The target is bacterial small ribosomal subunit protein bS20.

Target sequence: MPNIKSAEKRVKQSEKRRIRNASQKSALRTAVKAAEVATTQNDVEKAKDALLNATKKLDKAVTKGLLHKNAAARKKSRLAKKVNALSAQA

Starting nanobody, numbered sequentially along the chain: DVQLVESGGGLVQPGGSLRLSCAASESIDSTDVMAWYRQGPGEQRELVAVIFGDGFPWYADSVKGRFTISRDNAKNMVYLLMSNLRPEDTAVYYCNRNFGPPWGQGTQVTVSS

Structure prediction before any mutation:
């Protein structure tokens, strides 16, 4: 008799990881988008707050293996420059 | 890449003050977001303070009211003035440009009686 319960446990554990990873990646995309949206709305204070929130989530995503550190660094740098440019126009 | 050299760390008693300095090897300007991170023993590196190109600062809640970040673009310097230091402020402090690499060696701050 094949080990059906062991296979079912493996599938359920794999599904839990997939759902958790998808939720974490979705939260990350939402935070990055919020920073980008705030810069397009010329709301400097909201843009700074969204940038800091996105930065924290990007750093955590790297630690959790959801994102490569180089990809995170590029996203953080691009967002920071956009927010900084918005602030400098004053 | 810009090299960042942190200095000014040391051993200090609780309630004491230190000023950290960060020298950049190349020009920093109003398009750069400068920051200080810290990493305590066994901890992940955490963002402590940010100073945007227009001079606007941001601080983590744990240091707000005690730490002051500043920048002098003409001298390619960033500073962190730390007051009323607590044992939990013990960490290696890293200067950072635009939230990405490269990282410097950091400067050790130890707060102990």
């Amino acid at each position: 008799m094949p080990n059906i319960k062991s296979a079912e446990k493996r599938v359920k554990q794999s599904e839990k990881r997939r759902i958790r990873n998808a939720s974490q990646k979705s939260a990350l995309r939402t935070a990055v988008k919020a920073a980008e949206v705030a810069t397009t709305q010329n709301d400097v204070e909201k843009a700074k707050d969204a940038l800091l929130n996105a930065t924290k989530k990007l750093d955590k995503a790297v630690t959790k293996g959801l994102l490569h550190k180089n990809a995170a660094a590029r996203k953080k740098s691009r967002l920071a420059k956009k927010v900084n440019a918005l602030s400098a126009q004053a | 890449d810009v090299q960042l050299v942190e200095s000014g760390g040391g051993l200090v008693q609780p309630g004491g003050s230190l000023r950290l300095s960060c020298a950049a090897s190349e020009s920093i300007d109003s398009t750069d977001v400068m920051a200080w991170y810290r990493q305590g023993p066994g901890e992940q590196r955490e963002l402590v303070a940010v100073i945007f190109g227009d001079g606007f600062p941001w601080y983590a809640d744990s240091v707000k009211g005690r730490f002051t970040i500043s920048r002098d673009n003409a001298k390619n310097m960033v500073y962190l003035l730390m007051s009323n230091l607590r044992p939990e402020d013990t960490a290696v402090y890293y200067c950072n440009r635009n939230f990405g690499p490269p990282w410097g060696q950091g400067t050790q701050v130890t707060v102990s009686s």

Every structure and every effect on binding described here comes from computation, not experiment.

## Variant 1: W58M

Binder Trp58, in CDR2, packs against target Leu52 and Lys56. Against the target, the W58M variant is predicted to perform far better than the starting design, and it becomes the current lead. Methionine keeps target Leu52 and trades Lys56 for Lys48 and Asp49. A slim, flexible chain probably fits this helix surface better than a rigid double ring.

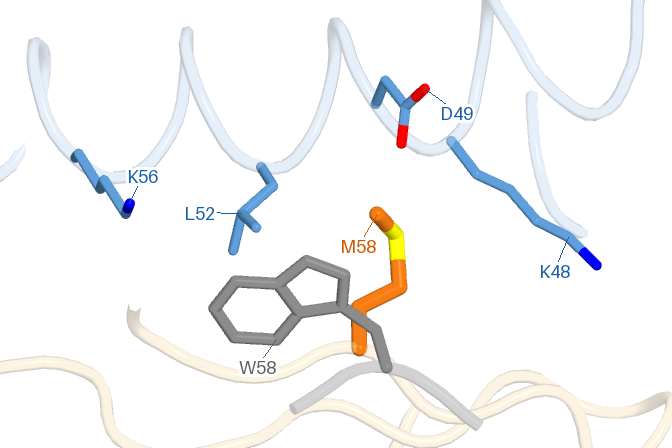
W58M beside target Lys48, Asp49, Leu52 and Lys56, with the old side chain gray, the new one orange and the target's residues blue. Only one of the repeated predictions is pictured each time, with dashes for its possible hydrogen bonds; the description keeps to bonds found in a majority of the models.

## Variant 2: D54N

Binder Asp54, in CDR2, forms a salt bridge with target Lys48 and touches Ser87. D54N is predicted to be beneficial for binding relative to the current lead, and is carried forward. Asn54 gives up the salt bridge but hydrogen-bonds to the target's Ser87 backbone. Unlike a carboxylate, an amide can donate hydrogen bonds, which may explain the gain.

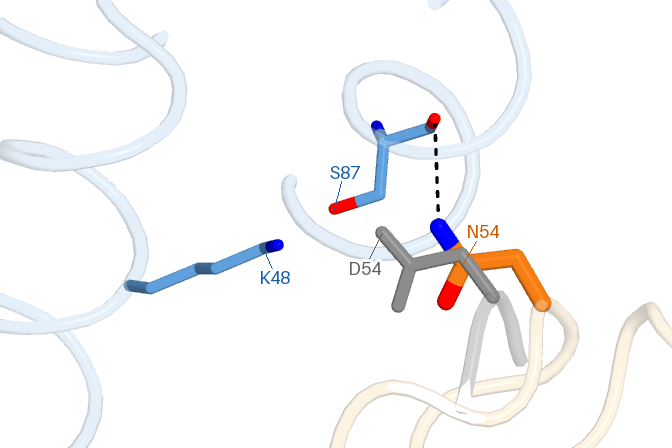
D54N with target Lys48 and Ser87.

## Variant 3: T31E and G53Q

Binder Thr31 (CDR1) and Gly53 (CDR2) both make backbone hydrogen bonds to target Asn84. Bottom line on the pair: much poorer predicted binding. Both bonds survive and Gln53 packs against target Asn84 and Ala88, but binder Ser30 and Asn98 lose backbone bonds to the target. The larger side chains may disturb how the loops sit, though neither can be blamed individually.

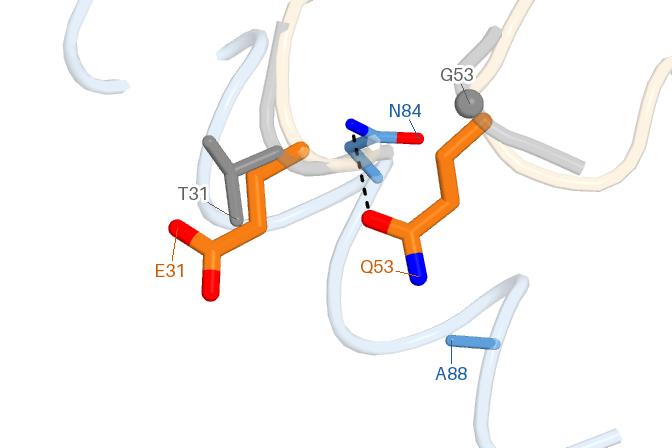
T31E and G53Q with target Asn84 and Ala88.

## Variant 4: F56W

Binder Phe56, in CDR2, rests on target Lys48. F56W appears inconsequential for predicted binding and is not kept. Tryptophan retains that contact and also reaches target Val44 and Ser87, so there seems to be room here but little reward for filling it.

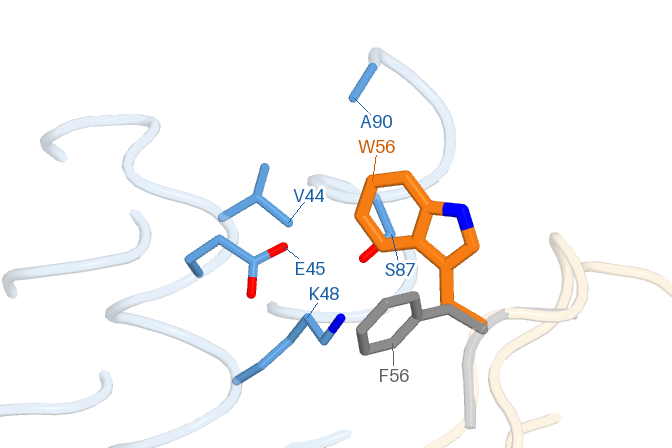
F56W with target Val44, Lys48 and Ser87.

## Variant 5: F52Y

Binder Phe52, in CDR2, packs against target Lys48, Leu51, Val83 and Asn84. For this binder, F52Y is predicted to hinder binding greatly. Tyrosine keeps all these contacts except Asn84. Its hydroxyl may be costly to bury against a largely nonpolar patch without a hydrogen-bond partner.

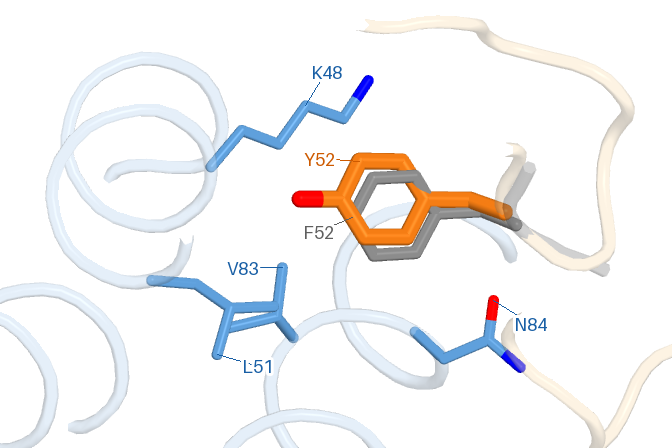
F52Y with target Lys48, Leu51, Val83 and Asn84.

## Variant 6: S30R

Binder Ser30, in CDR1, hydrogen-bonds through its backbone to target Asn84. The S30R variant is expected to perform on par with the current lead, which stays. Arginine keeps the bond and adds nothing, as one might expect when a contact uses only the main chain.

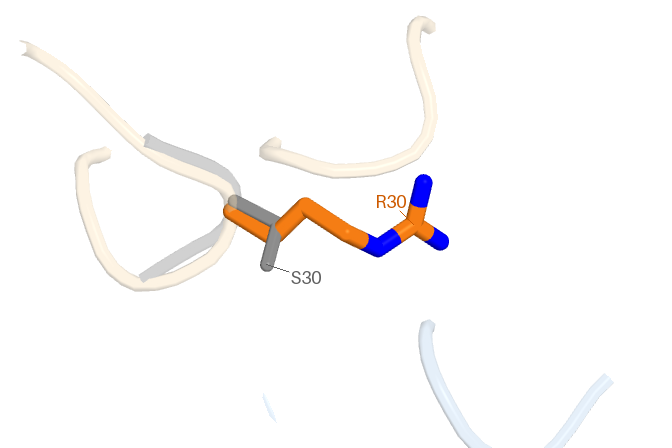
S30R, with no target residue close enough to be drawn.

## Variant 7: F52L and M58L

Binder Phe52 touches target Lys48, Leu51, Val83 and Asn84, while binder Met58 now leans on Lys48. Together, F52L and M58L are predicted to benefit binding, and this variant becomes the current lead. Both leucines pack only against target Lys48, and binder Asn54 gains a hydrogen bond to Ser87. Compact aliphatic chains may let CDR2 settle better, but the credit cannot be divided between them.

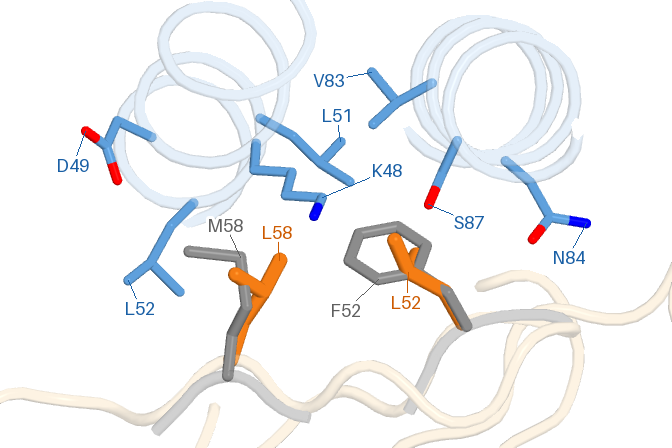
F52L and M58L with target Lys48, Leu51, Leu52, Val83 and Asn84.

## Variant 8: L58H

Binder Leu58 packs against target Lys48. Bottom line on L58H: far poorer predicted binding. Histidine adds contacts with target Asp49 and Leu52, including a hydrogen bond to Asp49, but the binder's framework Tyr37 loses its bond to target Lys76. As with tryptophan, a rigid ring seems to suit this position less than an aliphatic chain.

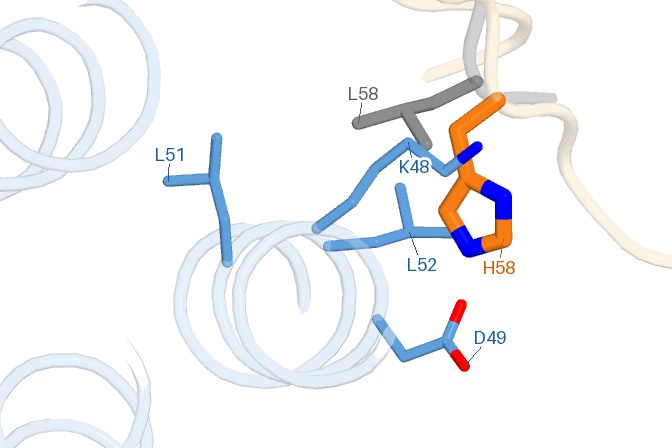
L58H with target Lys48, Asp49, Leu51 and Leu52.

## Variant 9: L52A

Binder Leu52 also sits against target Lys48. L52A appears strongly detrimental to predicted binding. Alanine touches only target Asn84, while binder Ser30 and Val33 lose their hold on that residue. A methyl group is probably too small to fill the space, allowing the surrounding contacts to rearrange.

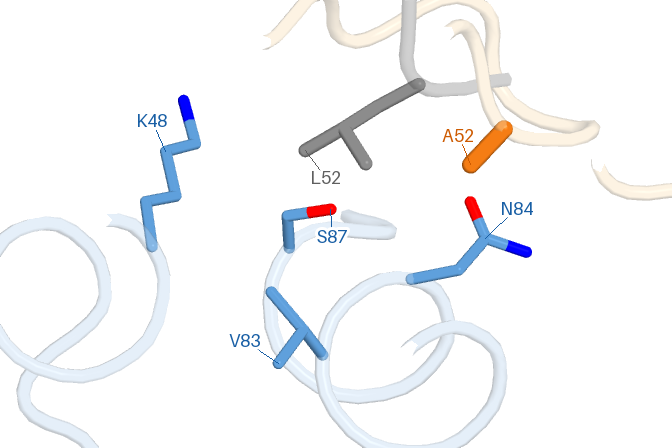
L52A with target Lys48, Val83, Asn84 and Ser87.

## Variant 10: S30V and V33I

In CDR1, binder Ser30 makes its backbone bond to target Asn84, and Val33 packs against target Ala80 and Asn84. For this binder, the pair is predicted to be binding-neutral, so it is set aside. The contacts persist and Ile33 also reaches target Lys81, suggesting that modest aliphatic substitutions are tolerated here.

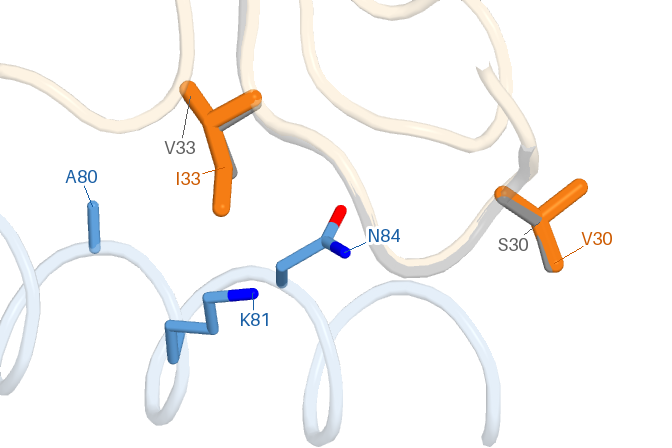
S30V and V33I with target Ala80, Lys81 and Asn84.

## Variant 11: F56Y

Binder Phe56 still lies against target Lys48. The F56Y variant is predicted to perform about as well as the current lead, which remains in place. Tyrosine makes the same contact, so any of the three aromatic rings seems able to cover the lysine's hydrocarbon stem.

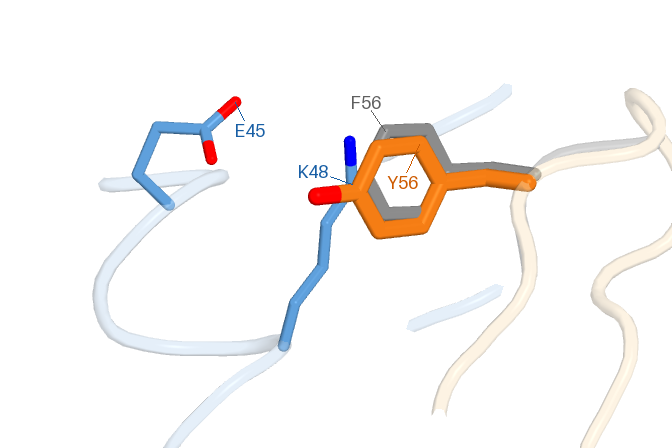
F56Y with target Glu45 and Lys48.

## Variant 12: T31H and V33Y

Binder Thr31 only grazes target Lys81 and Asn84, while Val33 packs against Ala80 and Asn84. Relative to the current lead, T31H with V33Y is predicted to be highly detrimental to binding. His31 finds no stable partner, and Tyr33 adds target Lys81. Binder Ser30, Tyr37 and Leu52 all lose contacts. Crowding by the new rings is plausible, but neither mutation is tested alone.

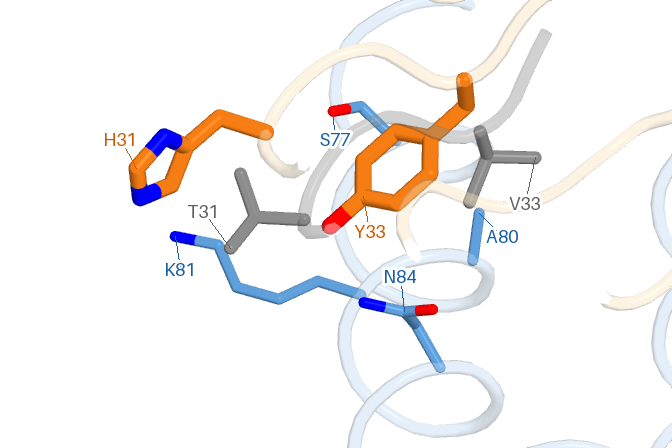
T31H and V33Y with target Ser77, Ala80, Lys81 and Asn84.

## Variant 13: G53Q and N98L

Binder Gly53 makes a backbone bond to target Asn84. Binder Asn98, in CDR3, makes one to target Ser77 and packs against Lys81. Bottom line on this pair: much weaker predicted binding. The nanobody shifts on the target, leaving Gln53 in only faint contact and Leu98 against target Thr55 and Lys76. G53Q has now featured in two unfavorable pairs, which makes it suspect without isolating its effect.

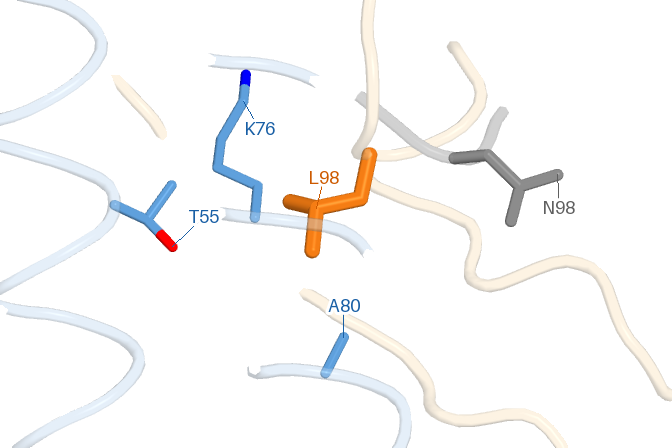
N98L with target Thr55, Lys76 and Ala80, the old binder laid onto the new pose.

## Variant 14: F56Y and F99L

Binder Phe56 contacts target Lys48, and Phe99, in CDR3, packs against target Thr55, Lys76 and Ala80. The combination appears inconsequential for predicted binding and is not adopted. Tyr56 stays on target Lys48. Leu99 keeps Lys76 and Ala80, and a new backbone bond to Lys76 may offset losing Thr55.

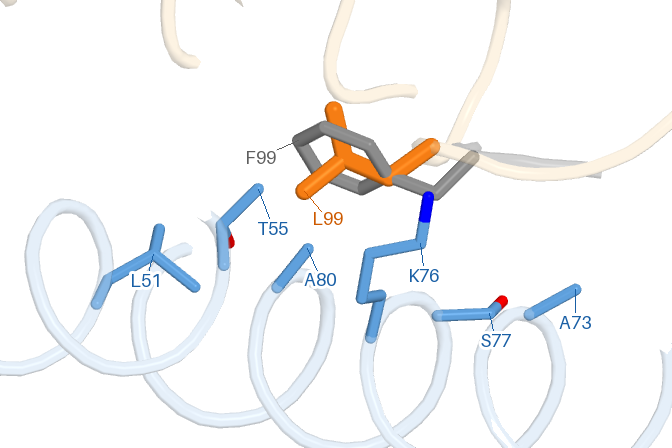
F99L with target Thr55, Lys76, Ser77 and Ala80.

## Variant 15: F99L

Binder Phe99, which spans target Thr55, Lys76 and Ala80, now changes alone. For this binder, F99L is expected to be binding-neutral, and the current lead stands. Leucine makes the same contacts as in the double mutant, suggesting that this site does not require an aromatic ring.

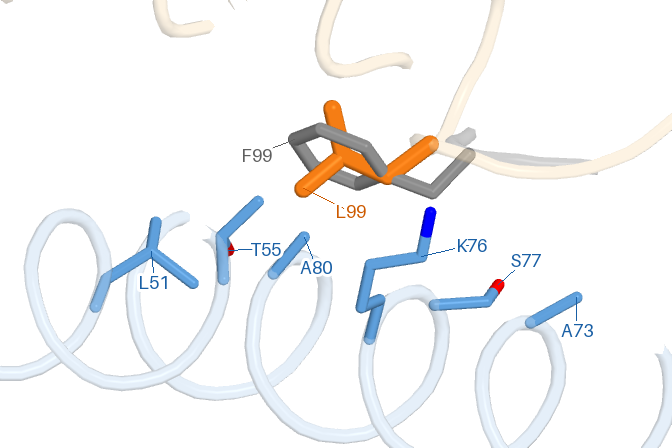
F99L alone with target Thr55, Lys76, Ser77 and Ala80.

## Variant 16: F99W

The starting point is again binder Phe99 on target Thr55, Lys76 and Ala80. The F99W variant is predicted to perform far worse than the current lead. Tryptophan adds target Ser77, but binder Val33, Tyr37 and Leu52 each lose a contact. The larger ring probably strains the fit elsewhere.

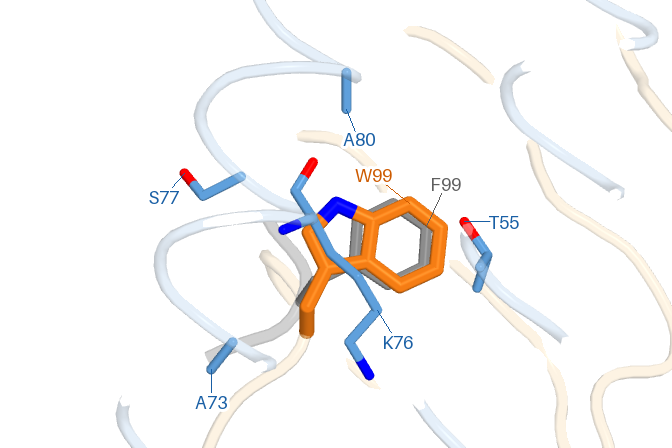
F99W with target Thr55, Lys76, Ser77 and Ala80.

## What the target wants

The best design overall is variant 7, which carries F52L, D54N and W58L and is predicted to bind far better than the starting nanobody.

Final sequence: DVQLVESGGGLVQPGGSLRLSCAASESIDSTDVMAWYRQGPGEQRELVAVILGNGFPLYADSVKGRFTISRDNAKNMVYLLMSNLRPEDTAVYYCNRNFGPPWGQGTQVTVSS

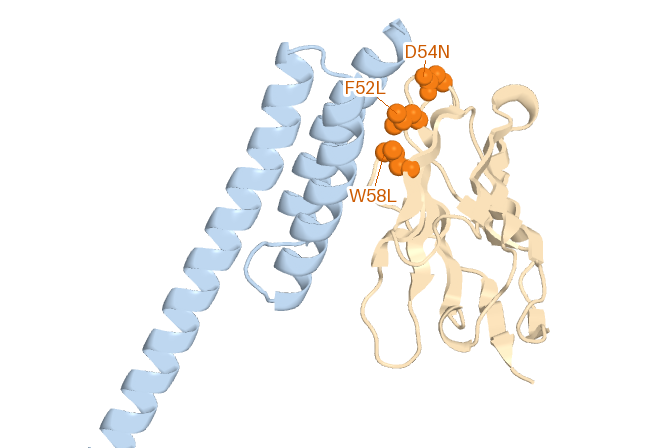
The whole final complex, with the target pale blue, the binder pale orange and the side chains that differ from the start as orange spheres.

The predictions favor hydrophobic cover for target Lys48: leucines at binder positions 52 and 58, and an aromatic ring at 56. At binder position 54, they prefer a neutral amide bonding to target Ser87 over a carboxylate paired with Lys48.

Target Asn84 holds the backbones of binder Ser30 and Gly53, with Val33 packed alongside, and the side chain at 30 seems to matter little. In CDR3, Asn98 engages target Ser77 and Lys81, while position 99 suits phenylalanine or leucine against target Lys76 and Ala80. The framework contributes too: binder Tyr37 bonds to target Asp59 and Lys76, Gln44 touches Thr63, and Leu47 touches Thr55.

The predictions disfavor tyrosine or alanine at binder position 52, tryptophan or histidine at 58, and tryptophan at 99. Enlarging position 31, 33 or 53 substantially also looks risky, though that evidence comes only from paired mutations. Throughout, an added contact is a poor guide on its own, since it often comes at the cost of others.